Mutations in a minibinder designed against a J domain-containing protein from Vigna

The target was a J domain-containing protein from Vigna.

Target sequence: MFARRNAEEKFKQGNIKGAITCATMAKTLDPKVDGIDETILAYKIHRAVMKKRGNGTTNWYKVLGIRKGFEDDIENIKMQRNKLVVMLNPTKNASVATWGAFRLIYEAWAQLSDPNYQNVNLRRKMRPRRNKITKSACVRCRKWC

Starting binder sequence: MSELDEFNEFIKKLYEERKEFFDKLLKLFAENKDSSEKLDKYVDEYLELMKKPFEEYDEKKKQ

Here is the predicted structure of the unmutated complex.
């Protein structure tokens, strides 16, 4: 109860890491708190935007939760988009972070679906890739990769 | 704080106006946990419905 309100105050102060910690604690104390999972997700999406690349640009793959090395897997990207749209219902909970997070995934998809953005990322992967087609090697990630 | 409350009311109204669309999206998502062309298309349409409201809110905020 207090832990969830405390998380929202930390978020408003720009302390996103602290907000995530407090919201995670609130979930541990009462896992059935309405909207707590969506709130934690929203805070993590805002954190992904704050952690800009070295050149100051946003990593839109990270905003959608796309693991490094999976940026060319459009079916996985669409699956993550669909999941986040369902989970980030802007009216399902009272957290101010949810609206911003939904808008951020909207922006992330707009950027990632632009052919110019995808072409730039393909050029950045000029090195020969290891064969990743056998997904059985990614046992740890099989739930949500 | 009044601005945050106004923003939350906008979001709640936006969702309520599109509740039937979102409920069908939830049903399709539950039926197609993996990626599918039908689910992908429906999510495309839902996101397109949000474009104009976002633009209108941003324009109103500038005034």
């Amino acid at each position: 109860m207090f832990a969830r309100r405390n998380a929202e105050e930390k978020f408003k102060q720009g302390n996103i890491k602290g907000a995530i910690t407090c919201a995670t604690m609130a979930k541990t104390l009462d896992p059935k708190v309405d909207g707590i999972d969506e709130t934690i997700l929203a805070y993590k999406i805002h954190r992904a935007v704050m952690k800009k690349r070295g050149n100051g640009t946003t990593n839109w793959y990270k905003v959608l939760g796309i693991r490094k090395g999976f940026e060319d897997d459009i079916e996985n990207i669409k699956m993550q988009r669909n999941k986040l749209v369902v989970m980030l219902n802007p009216t399902k909970n009272a957290s101010v972070a949810t609206w911003g997070a939904f808008r951020l995934i909207y922006e992330a998809w707009a950027q990632l679906s632009d052919p110019n953005y995808q072409n730039v990322n393909l050029r950045r992967k000029m090195r020969p890739r290891r064969n990743k087609i056998t997904k059985s090697a990614c046992v740890r990630c099989r739930k949500w990769c | 704080m009044s601005e945050l409350d106004e923003f939350n009311e906008f979001i709640k109204k936006l969702y309520e106006e599109r509740k039937e669309f979102f409920d069908k999206l939830l049903k399709l998502f539950a039926e197609n946990k993996d990626s599918s062309e039908k689910l992908d298309k429906y999510v495309d349409e839902y996101l397109e419905l949000m474009k104009k409201p976002f633009e209108e809110y941003d324009e109103k905020k500038k005034q």

All structures and effects on binding were predicted by computer, and none was measured.

The mutation p.Ser35Gln was predicted to be a large loss for binding. Ser35, in a binder loop, had only grazed target Glu75 and Met79. The variant could not be placed reliably on the target, leaving the cause unclear, and the starting binder remained the working design.

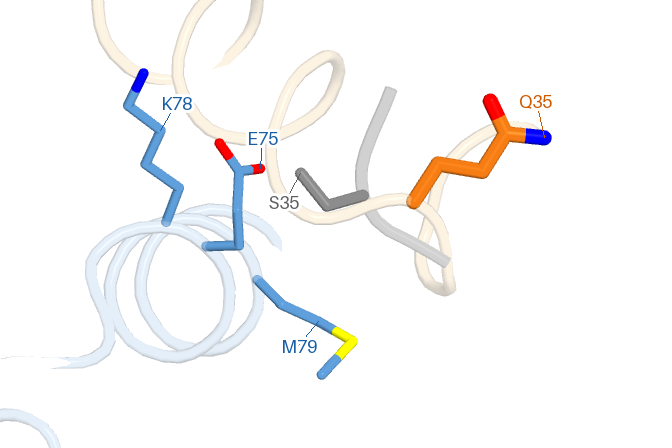
The p.Ser35Gln variant overlaid on the earlier pose near target Glu75, Lys78 and Met79, with the old side chain gray, the new one orange and target residues blue. In every panel, a dashed line is a polar contact in that particular model; only those that persist from model to model count as bonds in the text.

When placed in the working design, p.Phe7Tyr/p.Phe10Tyr shifted predicted binding unfavorably. Both phenylalanines, in the binder's first helix, had rested against target Trp99. Tyr7 instead hydrogen-bonded to target Arg103, while Tyr10 made no lasting contact. The new polar bond apparently did not repay the lost aromatic packing.

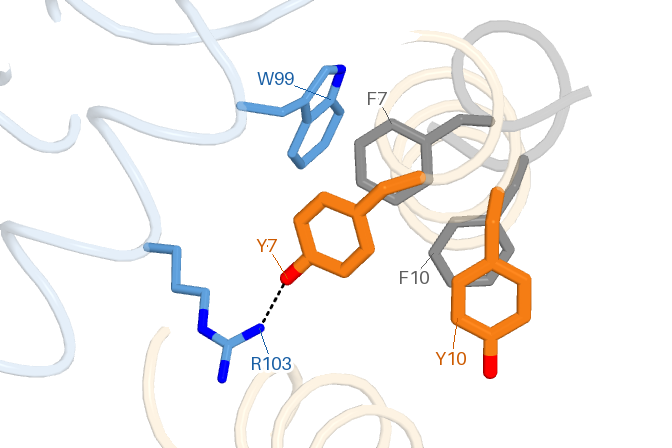
The p.Phe7Tyr/p.Phe10Tyr mutations with target Trp99 and Arg103.

The binder carrying p.Ile11Arg/p.Phe22Ile roughly matched the working design in predicted binding and was not adopted. In the first helix, position 11 traded contact with target Trp99 for packing and backbone hydrogen bonds at Pro90 and Lys92. Position 22 moved from target Val86 and Asn89 to Pro90. Gains and losses may have canceled.

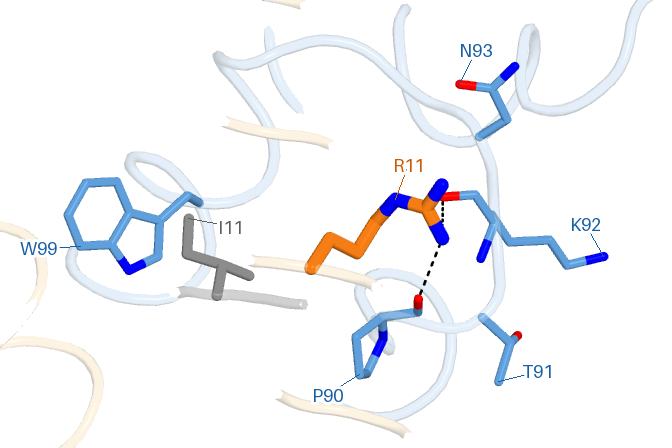
The p.Ile11Arg mutation with target Pro90, Thr91, Lys92, Asn93 and Trp99.

Swapping in p.Asp44Glu/p.Asp58Glu left a weaker predicted binder. These second-helix positions kept their salt bridges to target Arg81 and Arg103, respectively. However, binder Asp40 exchanged its backbone hydrogen bond to target Arg81 for a salt bridge, and binder Phe54 left target Tyr106. The longer acids may have disturbed the helix's fit despite preserving charge.

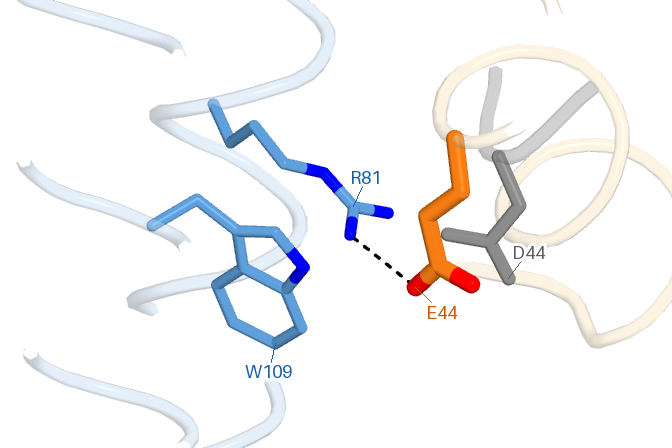
The p.Asp44Glu mutation with target Arg81 and Trp109.

Following p.Asn8Phe/p.Ser35His, the target was expected to be bound far worse than by the working design. Asn8, in the binder's first helix, had made no stable contact, and Ser35 only glancing ones. Both replacements added bulk, but no dependable complex emerged to show whether either caused crowding.

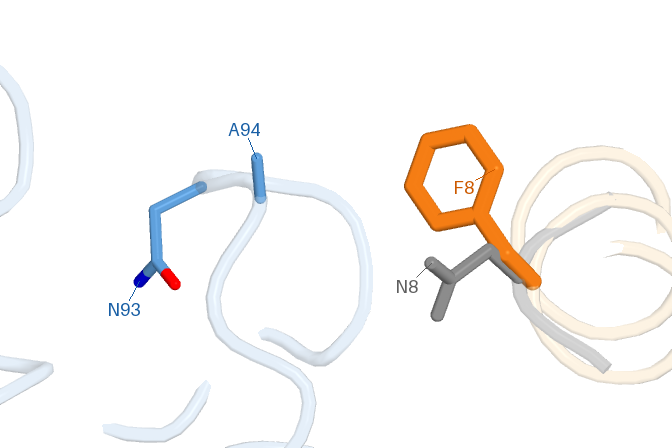
The p.Asn8Phe mutation overlaid on the earlier pose near target Asn93 and Ala94.

Versus the working design, p.Tyr15Phe/p.Phe29Ile was predicted to bind about equally well and was not retained. Without its hydroxyl, first-helix residue 15 shifted from target Thr91 to the more hydrophobic Pro90, Trp99 and Phe102. Further along, Ile29 kept target Val86 but lost the ring's contacts with Asn82 and Lys83. One change may have offset the other.

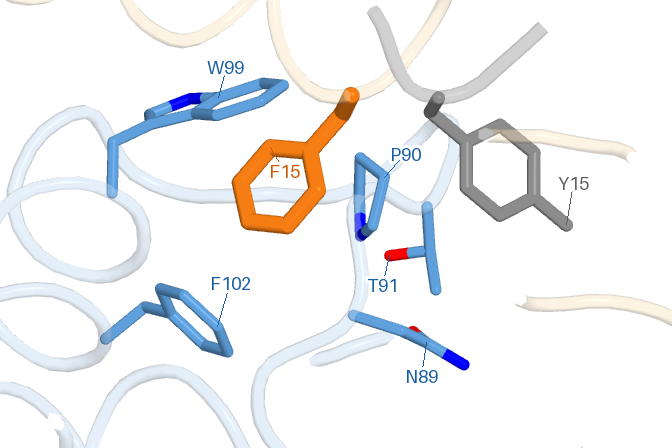
The p.Tyr15Phe mutation with target Asn89, Pro90, Thr91, Trp99 and Phe102.

The pair p.Phe7Tyr/p.Lys51Leu was a predicted loss for binding. Tyr7 kept target Trp99 and added Val96. In the second helix, Lys51 had just brushed target Tyr106, whereas Leu51 lay against Phe102, Arg103 and Tyr106. Binder Met50 and Phe54 both lost target Phe102, suggesting that the new packing displaced existing contacts.

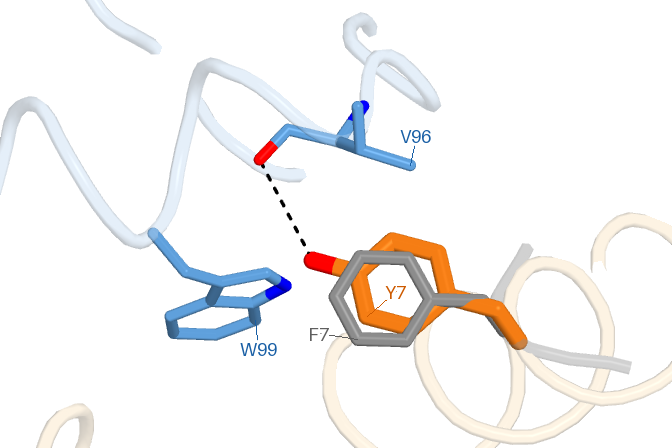
The p.Phe7Tyr mutation with target Val96 and Trp99, the old binder overlaid on the new pose.

Introduced into the working design, p.Phe29Ala/p.Tyr46Ser lowered predicted binding. Ala29 reached only target Val86, losing Asn82 and Lys83. In the second helix, Tyr46 had covered target Val85 and Phe102, but Ser46 scarcely reached Val85, and neighboring Leu47 lost both. Removing the rings probably left this largely nonpolar surface poorly covered.

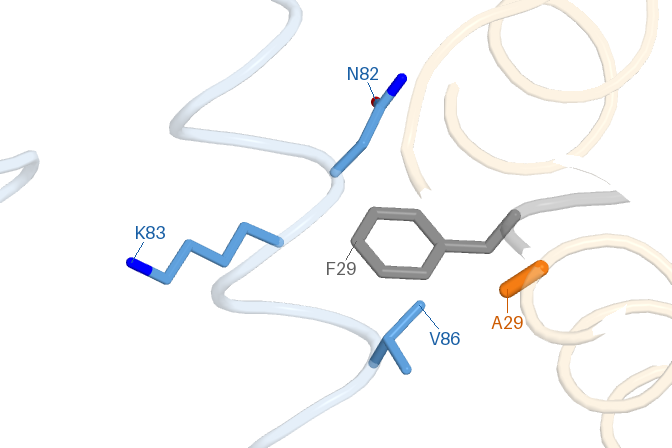
The p.Phe29Ala mutation with target Asn82, Lys83 and Val86.

The binder carrying p.Asp58Gln fell far short of the working design in predicted binding. Asp58, late in the second helix, had formed a salt bridge with target Arg103, which neutral glutamine cannot do. No reliable complex was obtained, but this isolated change suggested that the negative charge mattered.

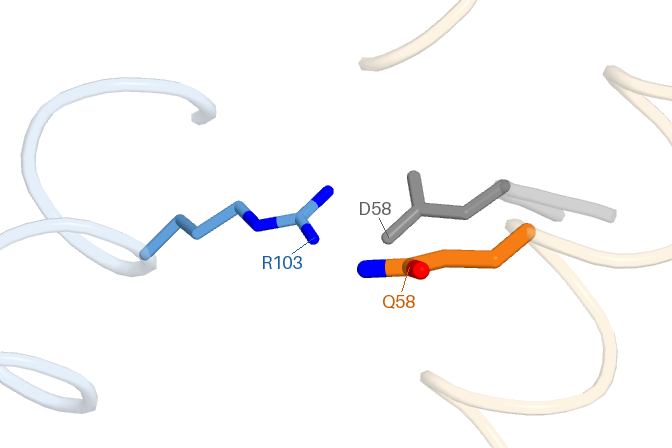
The p.Asp58Gln variant overlaid on the earlier pose beside target Arg103.

Substituting p.Asp40Glu/p.Lys51Arg gave a much weaker predicted binder. Asp40, early in the second helix, had lain against target Lys78 and hydrogen-bonded to Asn82 and the Arg81 backbone, despite the nearby like charge of Glu75. Lys51 had made little contact. A longer acid might not fit those bonds, although the variant's placement was too uncertain to implicate either mutation.

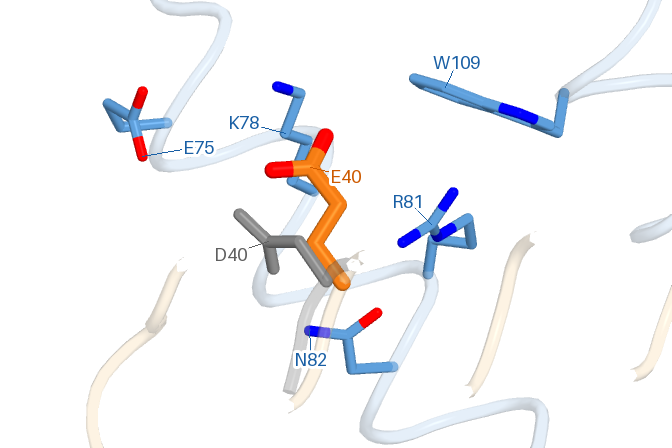
The p.Asp40Glu mutation overlaid on the earlier pose with target Glu75, Lys78, Arg81, Asn82 and Trp109.

After p.Asp40Gln/p.Met50Leu, modeled binding was far worse than in the working design. Gln40 removed the like-charge pairing with target Glu75 but also lost the hydrogen bonds, keeping only contact with Lys78. In the same helix, Leu50 retained target Phe102 and added Tyr106, while binder Leu47 lost target Val85 and Phe102. Aspartate's short reach may have mattered more than relieving repulsion.

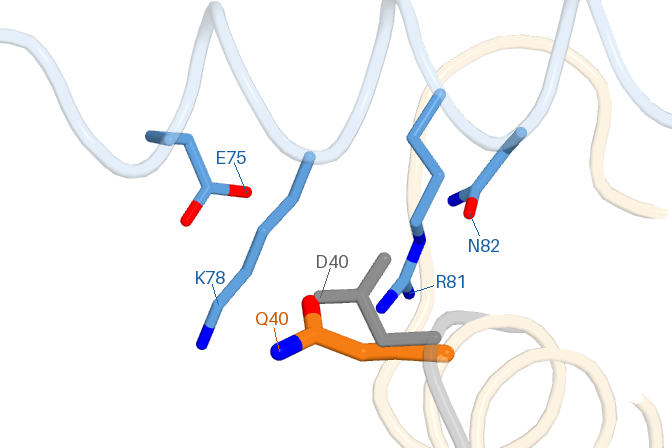
The p.Asp40Gln mutation with target Glu75, Lys78, Arg81 and Asn82.

Compared with the working design, p.Phe29Tyr was predicted to be the stronger binder, and it became the new working design. Tyr29 met the same target residues as phenylalanine: Asn82, Lys83 and Val86. Its hydroxyl may have suited this partly polar patch, but no new hydrogen bond appeared there to explain the gain.

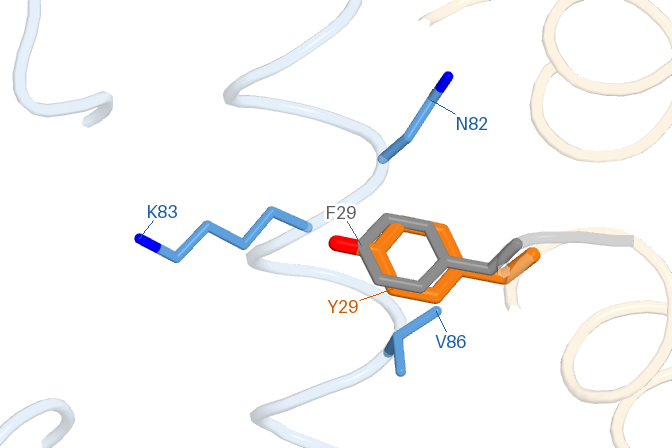
The p.Phe29Tyr mutation with target Asn82, Lys83 and Val86.

The combination p.Ile11Leu/p.Ser35Gln was a large predicted loss for binding. Leu11 preserved contact with target Trp99, and Gln35 lay against target Met79, as Ser35 did in the working design. Elsewhere, binder Asn8 lost target Trp99 and binder Phe22 lost target Val86. The first helix may have shifted, but the mutated residues' own contacts did not explain the drop.

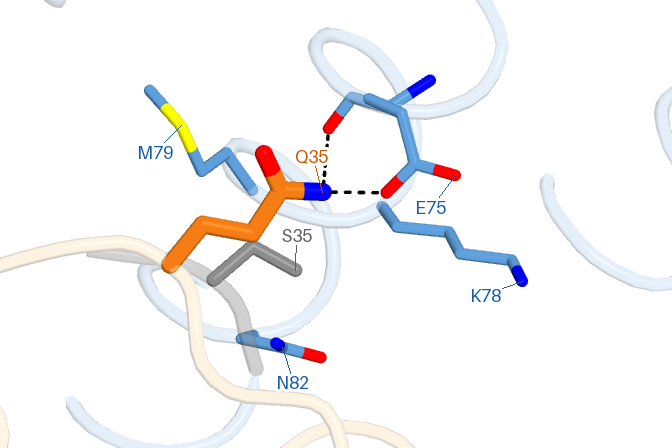
The p.Ser35Gln mutation with target Glu75, Lys78, Met79 and Asn82.

When added to the working design, p.Phe21Asn/p.Ser35Gln shifted predicted binding favorably, and both mutations were carried forward. First-helix position 21 had no persistent target contact before or after, and Gln35 gave up target Met79. Binder Leu4 gained target Phe11, binder Phe7 gained target Gly100, and binder Tyr15 hydrogen-bonded to target Thr91, although binder Asn8 and Met50 lost target Trp99 and Tyr106, respectively. The benefit thus seemed indirect. Given its earlier results, Gln35 appeared to depend on its context, and neither mutation could be credited alone.

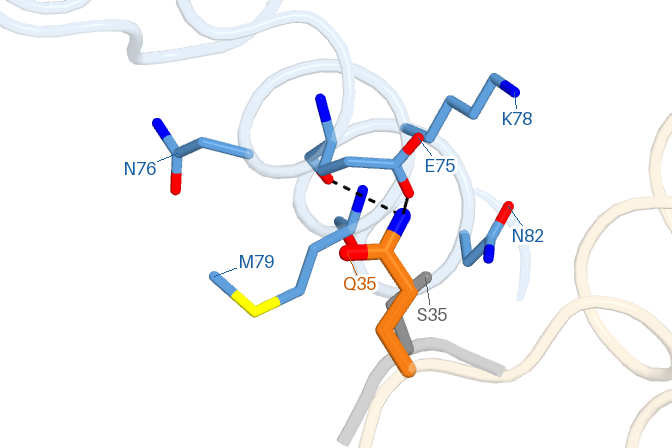
The p.Ser35Gln mutation with target Glu75, Asn76, Lys78, Met79 and Asn82.

The binder carrying p.Lys38Glu greatly underperformed the working design in predicted binding. Neither residue at this second-helix position contacted the target consistently. Binder Phe54 gained target Trp99, but binder Leu4 lost target Phe11 and Val96, and binder Phe7 lost target Gly100. The charge reversal may have acted through the binder's own structure, though the contacts did not show how.

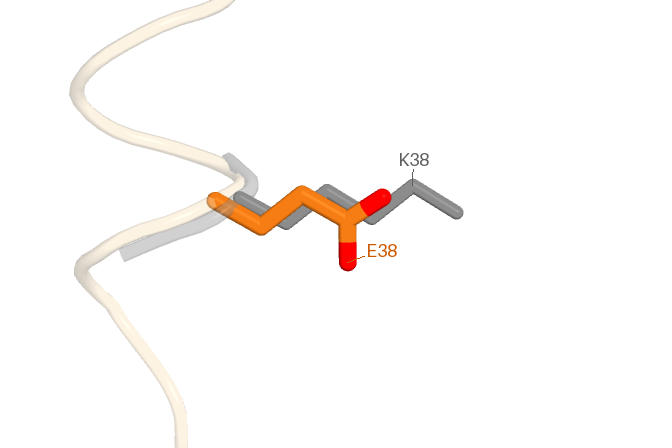
The p.Lys38Glu mutation, with no target residue close enough to be drawn.

Swapping in p.Met50Ile/p.Pro53Ser produced a far weaker predicted binder. Ile50 kept methionine's contacts with target Trp99 and Phe102, and position 53, also in the second helix, remained off the interface. The first helix rearranged its contacts: Leu4 lost target Phe11 and Val96, while Phe7 moved from target Trp99 to Val96. Adding a branched residue or removing proline may have altered how the helices sat together.

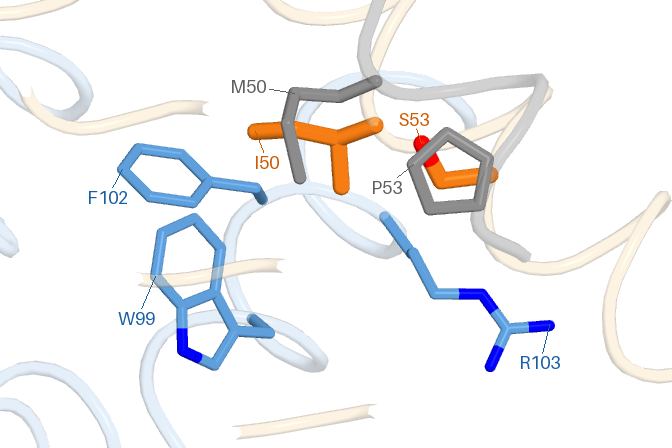
The p.Met50Ile/p.Pro53Ser mutations with target Trp99, Phe102 and Arg103, the old binder overlaid on the new pose.

Following p.Leu4Glu/p.Phe7Tyr, the target was predicted to be bound much less well than by the working design. Glu4 replaced hydrophobic contacts at target Phe11 and Val96 with a salt bridge to Lys12. Tyr7 lost target Trp99 and only skimmed Val96 and Gly100. Binder Asn8 and Tyr15 also lost their hydrogen bonds to the target's Val96 backbone and Thr91. Added polarity probably loosened this end of the helix.

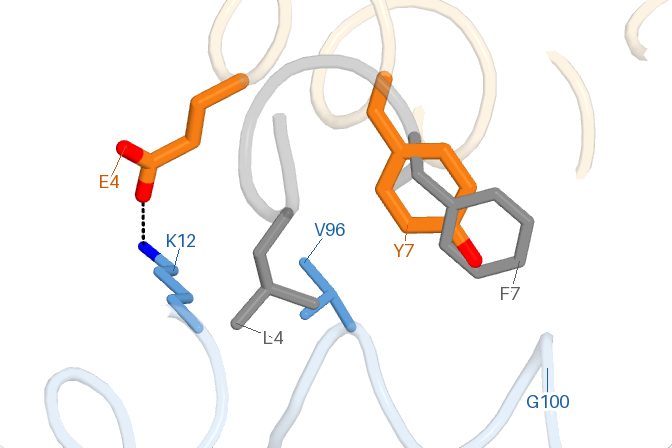
The p.Leu4Glu/p.Phe7Tyr mutations with target Lys12, Val96 and Gly100, the old binder overlaid on the new pose.

The best design overall carried p.Phe21Asn/p.Phe29Tyr/p.Ser35Gln. It was predicted, with a confidently modeled interface, to bind far better than the starting binder.

Final binder sequence: MSELDEFNEFIKKLYEERKENFDKLLKLYAENKDQSEKLDKYVDEYLELMKKPFEEYDEKKKQ

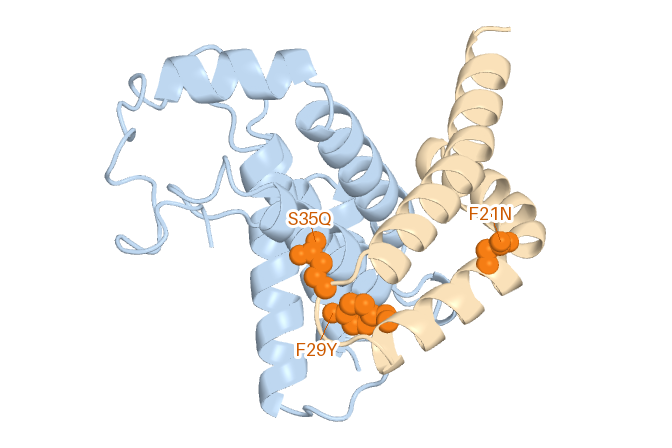
The final complex, with the target pale blue, the binder pale orange and side chains differing from the start as orange spheres.

Taken together, the predictions favored nonpolar coverage of the target by both helices. Binder Leu4 met target Phe11 and Val96, while binder Phe7 and Ile11 covered target Trp99. Binder Tyr46, Leu47, Met50 and Phe54 gathered around target Phe102. Target Val86 was covered by binder Phe22 and Tyr29, with tyrosine preferred to phenylalanine at position 29. Among polar contacts, the predictions favored short acids: binder Asp40 at target Arg81 and Asn82, Asp44 at target Arg81, and Asp58 at target Arg103. Binder Asn8 and Tyr15 supplied hydrogen bonds to the target's Val96 backbone and Thr91.

The predictions disfavored neutralizing binder Asp58 and reversing the charge of binder Lys38. Lengthening the aspartates, placing tyrosine at position 7 and shrinking positions 29 and 46 together also fared poorly, although these were tested only in paired mutations. New salt bridges or hydrogen bonds did not improve predicted binding where they replaced hydrophobic packing, and positions away from the interface could not be assumed free to change.